# Redesigning an antibody against a Clostridium DUF3599 protein

The starting design was an antibody Fv set against the strands and adjoining loops of a DUF3599 family protein from Clostridium.

Target sequence, possibly a single domain: MKHNDKLVITRTSTVKDPATHIVKPVTETFPSTGFYSCRLGRANGSLVQMSPQGTFIQQLKLYVPDVNANVKAGDIATINGTTRYIVSNPYKPNNHHIEADVTYKEEV

Starting design: VH: QVQLVQSGAEVKKPGSSVKVSCKASGGTLSNYAVSWVRQAPGQGLEWMGGIIPIFGTINYAQKFQGRVTITADESTSTAYMELSSLRSEDTAVYYCARGPSFEYHYFDIWGQGTMVTVSS VL: DIQMTQSPSTLSASVGDRVTITCRASRDIYGFLAWYQQKPGKAPKLLIYLASKLQSGVPSRFSGSGSGTEFTLTISSLQPDDFATYYCQQDWSPRGLTFGGGTKVEIK

Structures and binding outcomes here were all computed, with nothing measured in a laboratory. H: and L: mark the heavy and light chains, and target residues have no prefix. Numbering is sequential along each chain rather than following an antibody scheme.

The heavy chain covered the target's N80–G81 loop and nearby K6, V8 and T82, using H:I52, H:F55 and H:T57 from CDR-H2 and H:F102, H:E103 and H:H105 from CDR-H3. In the light chain, L:Y30 and L:F32 of CDR-L1 lay against I76, while CDR-L2 reached T27. From CDR-L3, L:D91, L:W92 and L:P94 gathered around R84, and L:R95 hydrogen-bonded to Y104.

## Step 1: W to R at L:92

Changing W to R at position L:92 was predicted to weaken binding sharply. The tryptophan had rested against I76 and R84 and made a backbone hydrogen bond to R84. The variant could not be placed reliably on the target, perhaps because a broad ring had given way to a positive charge beside another arginine. The starting design remained the running best.

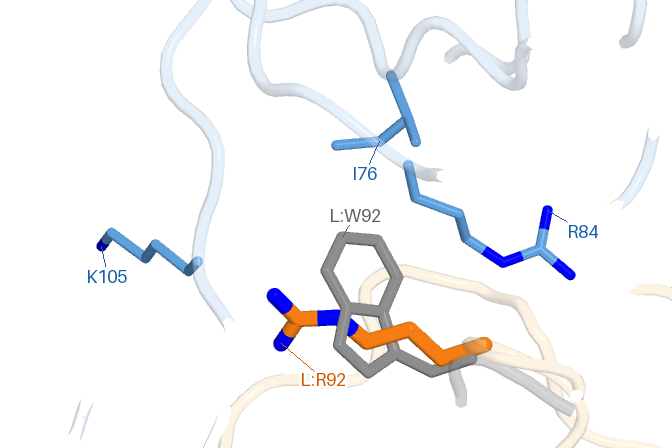
W to R at L:92, overlaid on the earlier pose near I76, R84 and K105, with the old side chain gray, the new one orange and target residues blue. Dashes in these pictures mark polar contacts in a single prediction; the text goes by what most predictions agree on, which may be fewer bonds.

## Step 2: Y to V at L:30, D to G at L:91

Y to V at position L:30, with D to G at position L:91, left predicted affinity about level. Valine gave up the tyrosine's contacts with I76 and I86, while glycine preserved the backbone hydrogen bond to R84, which needs no side chain. H:E103 gained a salt bridge to R84, possibly offsetting a looser heavy-chain hold on N80 and G81. Neither change was kept.

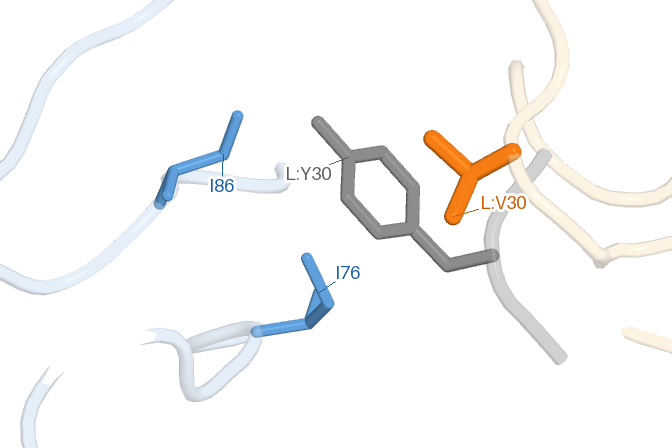
Y to V at L:30, beside I76 and I86.

## Step 3: R to I at L:95

R to I at position L:95 was predicted to be harmless, though no improvement. The hydrogen bond to Y104 disappeared, isoleucine found no lasting partner, and H:T57 left T82. Those contacts apparently mattered little, and the arginine stayed.

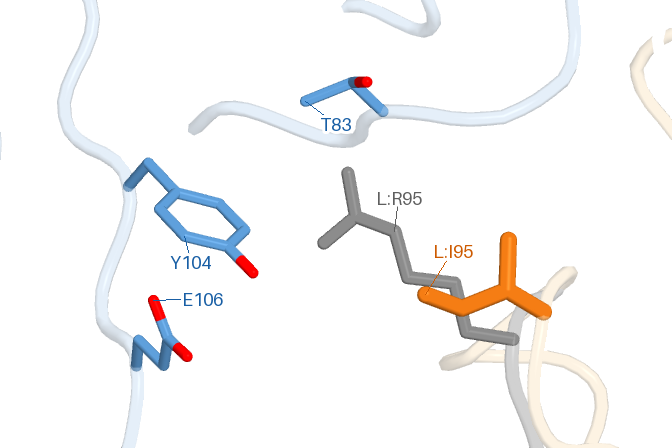
R to I at L:95, near T83, Y104 and E106.

## Step 4: E to A at H:103

With E to A at position H:103, predicted affinity rose. Alanine still touched V8, as glutamate had, and added a backbone hydrogen bond to R84. A methyl group probably suits that nonpolar neighbor better than a long, charged side chain, and may have let CDR-H3 settle closer. This became the running best.

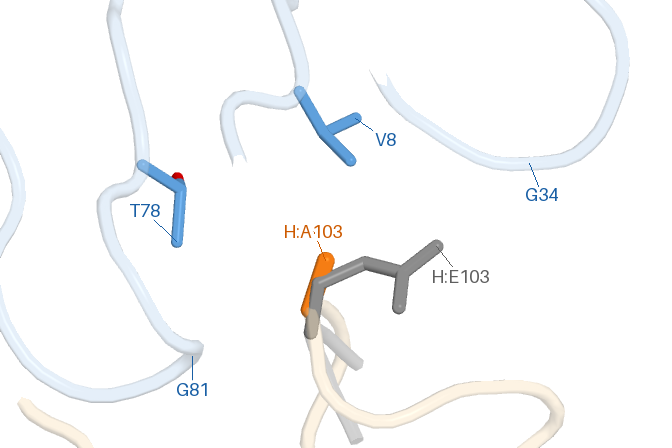
E to A at H:103, among V8, G34, T78 and G81.

## Step 5: T to S at H:57, A to G at H:103

Pairing T to S at position H:57 with A to G at position H:103 was predicted to weaken binding. Each removed a methyl group. Serine only grazed T82, where threonine had packed, and glycine kept the bond to R84 but lost V8. H:F102 also left N80 and G81, and L:Y30 left I86. Thinner packing or a floppier CDR-H3 could be responsible, and both changes were dropped.

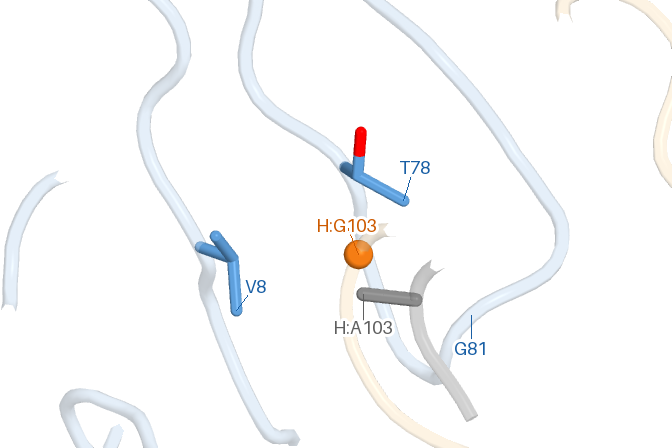
A to G at H:103, near V8, T78 and G81.

## Step 6: P to I at H:100, S to K at L:93

P to I at position H:100 and S to K at position L:93 were together predicted to be helpful. Unlike the serine, the longer lysine reached the target, hydrogen-bonding to the backbone of K105. L:P94 gained contact with R84, while L:Y30 lost I76. Neither residue at H:100 made steady contact, but replacing proline can alter a loop's shape, so the credit could not be divided. Both entered the running best.

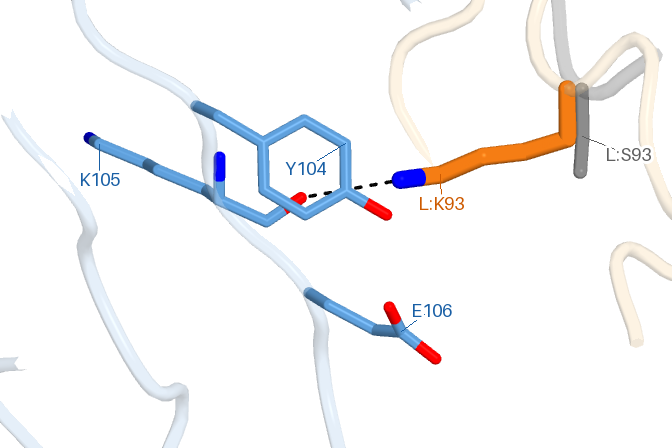
S to K at L:93, alongside Y104, K105 and E106.

## Step 7: F to M at H:55, F to L at L:32

Predicted affinity fell steeply with F to M at position H:55 and F to L at position L:32. Methionine held K6 but traded N80 for F35, and leucine held I76 and R84 but lost T10. H:F102 came away from K6, N80 and G81. New light-chain contacts with K105, I86 and T82 apparently could not make up for the loss of flat aromatic surfaces, and the pair was discarded.

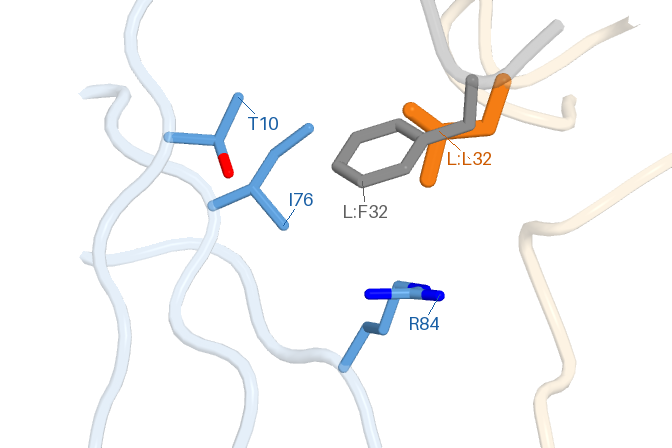
F to L at L:32, against T10, I76 and R84.

## Step 8: D to E at L:91

D to E at position L:91 made no real difference to predicted binding. In the running best, the aspartate now formed a salt bridge with R84 as well as its backbone hydrogen bond. Glutamate preserved both, suggesting room for either acid, although H:F102 lost V8 and G81. Aspartate was retained.

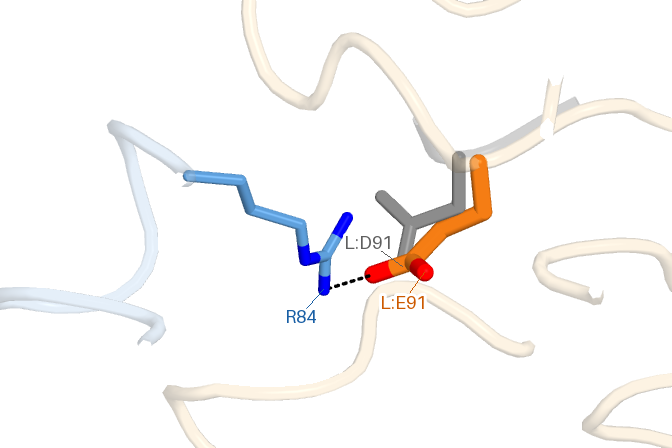
D to E at L:91, next to R84.

## Step 9: I to V at H:52, F to G at L:32

The combination of I to V at position H:52 and F to G at position L:32 was predicted to be very harmful. Isoleucine had rested on G81, and phenylalanine had spanned T10, I76 and R84, but the variant had no dependable pose. Removing a whole ring seems the likelier cause, though the shorter valine may have contributed. Neither was carried forward.

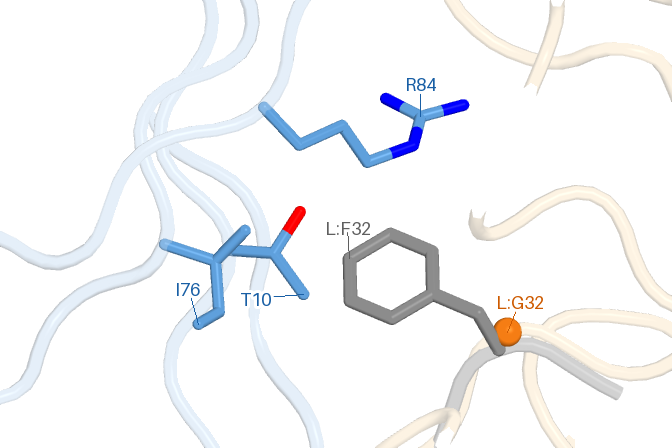
F to G at L:32, with T10, I76 and R84.

## Step 10: F to Y at L:32, R to K at L:95

F to Y at position L:32, alongside R to K at position L:95, was predicted to weaken binding greatly. Tyrosine kept the ring's contacts and added a hydrogen bond to T10. Lysine lay against T82, replacing the arginine's hydrogen bond, by then to T83, and L:L50 lost T27. These contacts do not readily explain so large a drop. Since L:95 had tolerated isoleucine, a hydroxyl crowding the L:32 site is one possibility. The running best stood.

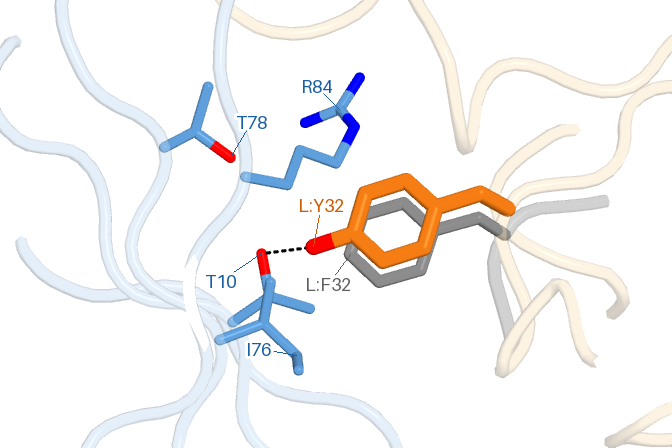
F to Y at L:32, among T10, I76, T78 and R84.

## Step 11: I to A at H:58, F to L at H:102

I to A at position H:58 plus F to L at position H:102 was predicted to strengthen binding. Phenylalanine had touched K6, V8, F35, N80 and G81, whereas leucine met only K6. Its neighbors shifted: H:A103 reached T78, and H:Y104 left V8 and hydrogen-bonded to T29. L:R95 gained T82 as H:T57 lost it. CDR-H3 may have found a better seat, though H:58, without steady contact before or after, could have acted indirectly. Both changes joined the running best.

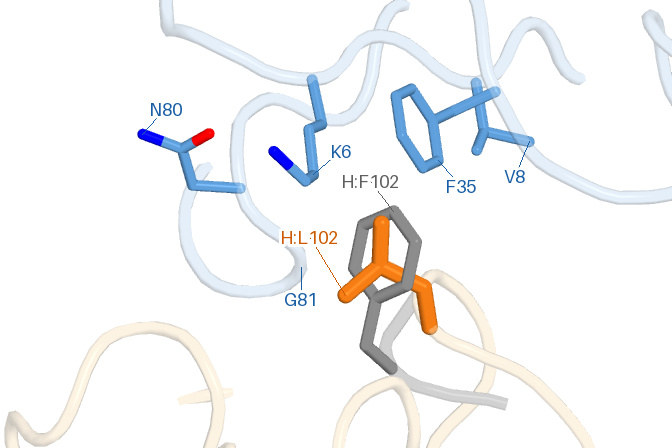
F to L at H:102, with K6, V8, F35, N80 and G81.

## Step 12: F to N at H:55, P to V at L:94

After F to N at position H:55 and P to V at position L:94, predicted affinity fell. Asparagine exchanged the ring's packing on K6 and N80 for a hydrogen bond to the N80 backbone, and valine kept proline's contact with T82 but lost R84. L:R27 and L:R95 also let go of E107 and T82, respectively. Lost packing or a less rigid CDR-L3 might explain the decline, and the pair was set aside.

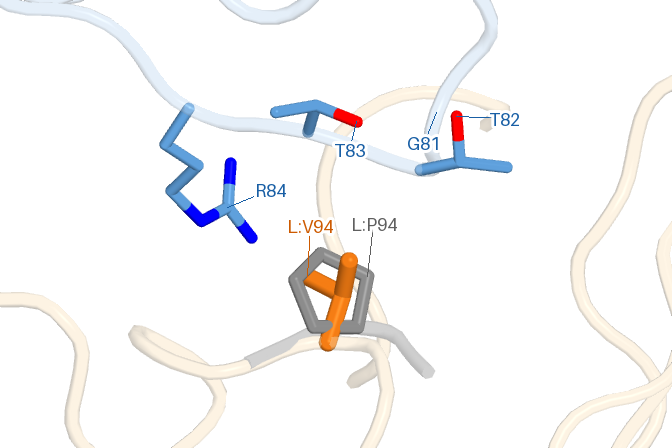
P to V at L:94, along G81, T82, T83 and R84.

## Step 13: L to F at H:102, Y to F at H:104

L to F at position H:102, combined with Y to F at position H:104, was predicted to be roughly neutral. The restored ring at H:102 again spread from K6 to V8, F35, N80 and G81. Without its hydroxyl, H:104 lost its hydrogen bonds to T10 and T29 and lay against V8 and T29, while H:A103 left T78. Wider packing may have balanced the lost polar contacts. The running best was unchanged.

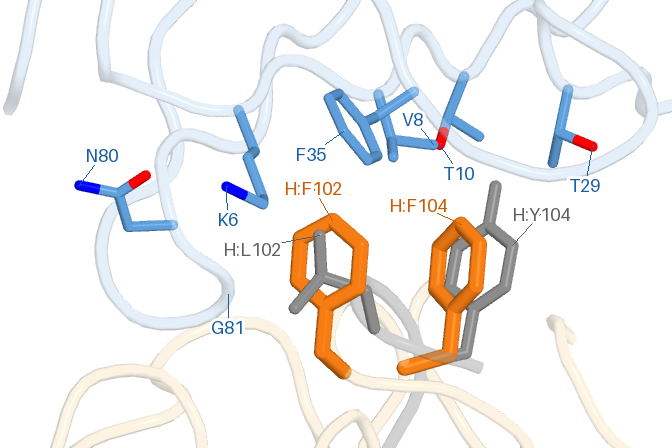
L to F at H:102 and Y to F at H:104, with K6, V8, T10, T29, F35, N80 and G81.

## Step 14: I to Y at H:52, R to V at L:95

A large fall in predicted affinity followed I to Y at position H:52 and R to V at position L:95. Tyrosine kept isoleucine's contact with G81, hydrogen-bonded to its backbone and reached T82, which L:95 no longer touched. However, H:H105 lost its own bond to G81, and L:P94 lost R84. The bulky ring may have displaced its neighbors, although it was not tested alone. Both changes were rejected.

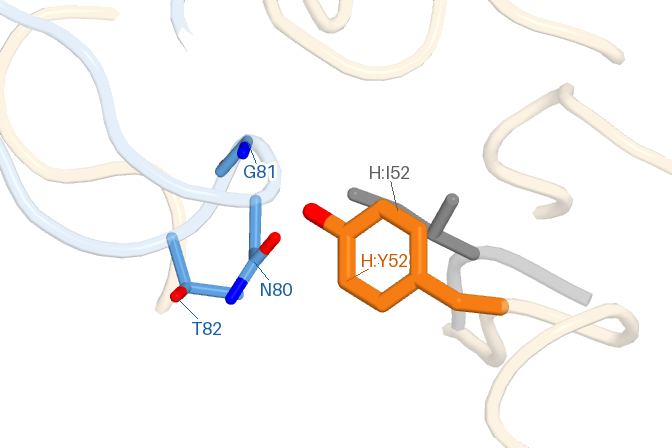
I to Y at H:52, beside N80, G81 and T82.

## Step 15: Y to F at H:104, F to M at L:32

Y to F at position H:104 with F to M at position L:32 was predicted to be strongly harmful. H:104 lost its hydrogen bonds and kept only its packing on T29, while methionine held I76 and R84. Both positions thus lost T10, and L:R27 left E107. The same H:104 change had been tolerated in step 13, which points toward L:32, albeit with a different residue at H:102. Neither change was adopted.

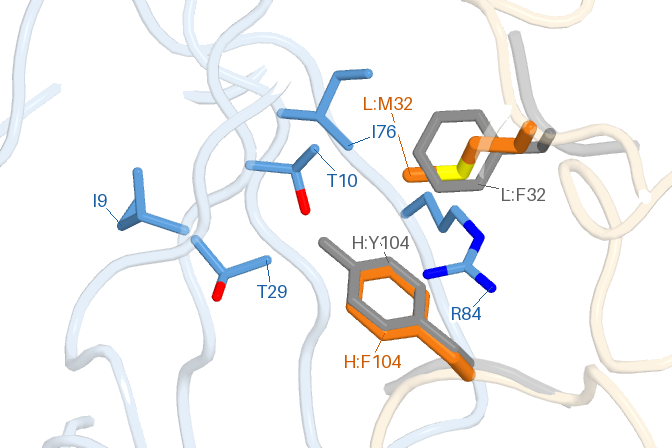
Y to F at H:104 and F to M at L:32, around I9, T10, T29, I76 and R84.

## Step 16: N to W at H:59, F to S at L:32

N to W at position H:59 and F to S at position L:32 were predicted to weaken binding severely. Tryptophan packed against T82, which asparagine had only brushed, but serine kept none of phenylalanine's contacts. H:Y104 lost T29, and H:L102 moved from K6 to G34. A gap at L:32 plausibly unsettled CDR-H3 too, and the running best stayed in place.

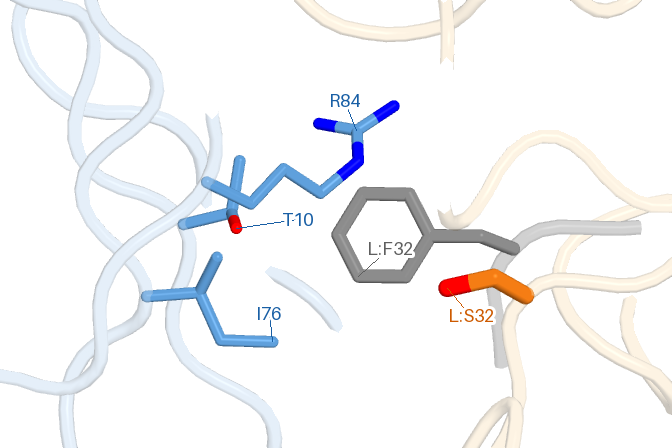
F to S at L:32, facing T10, I76 and R84.

## Step 17: F to Y at H:55, R to Y at L:95

Changing F to Y at position H:55 and R to Y at position L:95 lowered predicted affinity. H:Y55 hydrogen-bonded to K6 and N80 but stopped packing on K6. L:Y95 touched T82 as arginine had, H:L102 gained N80, and L:R27 lost E107. The new hydrogen bonds may not have repaid the cost of taking polar groups out of water. The pair was not kept.

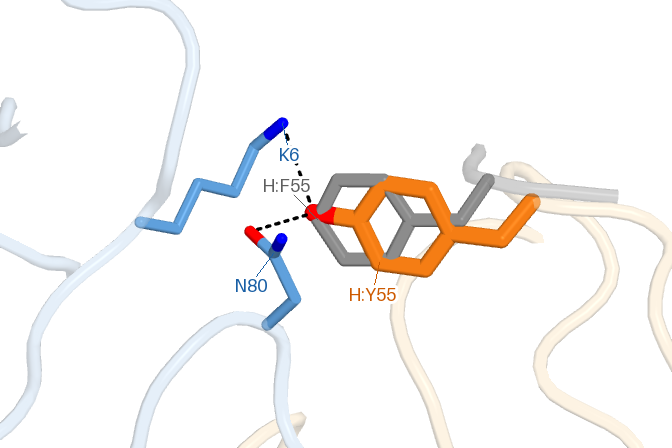
F to Y at H:55, by K6 and N80.

## The resulting design

The overall best came from step 11, with a confidently modelled interface and much stronger predicted binding than the start. It carried I to A at H:58, P to I at H:100, F to L at H:102, E to A at H:103 and S to K at L:93.

Final design: VH: QVQLVQSGAEVKKPGSSVKVSCKASGGTLSNYAVSWVRQAPGQGLEWMGGIIPIFGTANYAQKFQGRVTITADESTSTAYMELSSLRSEDTAVYYCARGISLAYHYFDIWGQGTMVTVSS VL: DIQMTQSPSTLSASVGDRVTITCRASRDIYGFLAWYQQKPGKAPKLLIYLASKLQSGVPSRFSGSGSGTEFTLTISSLQPDDFATYYCQQDWKPRGLTFGGGTKVEIK

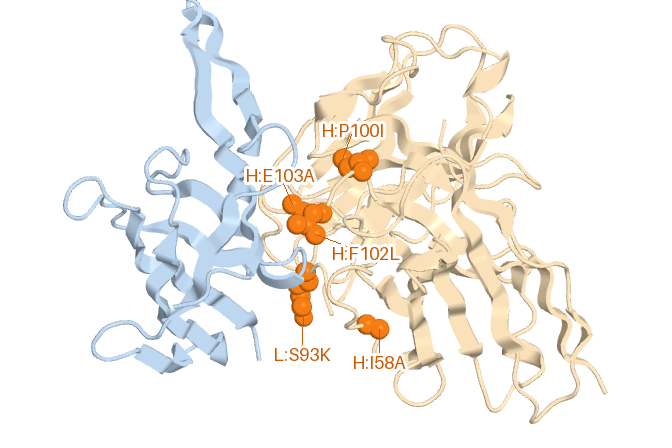
The whole final complex, with the target pale blue, the binder pale orange and side chains that differ from the start as orange spheres.

## What this target wants from a binder

The predictions favor aromatic packing around I76 and R84, supplied by L:W92 and L:F32, with the latter also covering T10. Arginine at L:92 was very harmful in the models. So was every variant that replaced L:F32, even with tyrosine, though each carried a second change. R84 also took backbone hydrogen bonds from L:D91, L:W92 and H:A103, and a salt bridge from L:D91, where glutamate served about equally well.

Near V8 and T78, the predictions favor a small nonpolar residue: alanine at H:103 was the only change shown to help on its own. H:102 accepted leucine or phenylalanine, while H:Y104 offered a hydroxyl to T10 and T29. Around K6 and the N80–G81 loop, the preferred arrangement kept hydrophobic H:I52 and H:F55, with H:H105 bonded to the G81 backbone.

At the edge, lysine at L:93 made a salt bridge with E106 in the final model, though it had arrived with a second change. L:Y30 and L:R95 appeared less demanding. The predictions argue against removing the central rings, enlarging H:52, or disturbing a snug nonpolar fit for the sake of an extra hydrogen bond.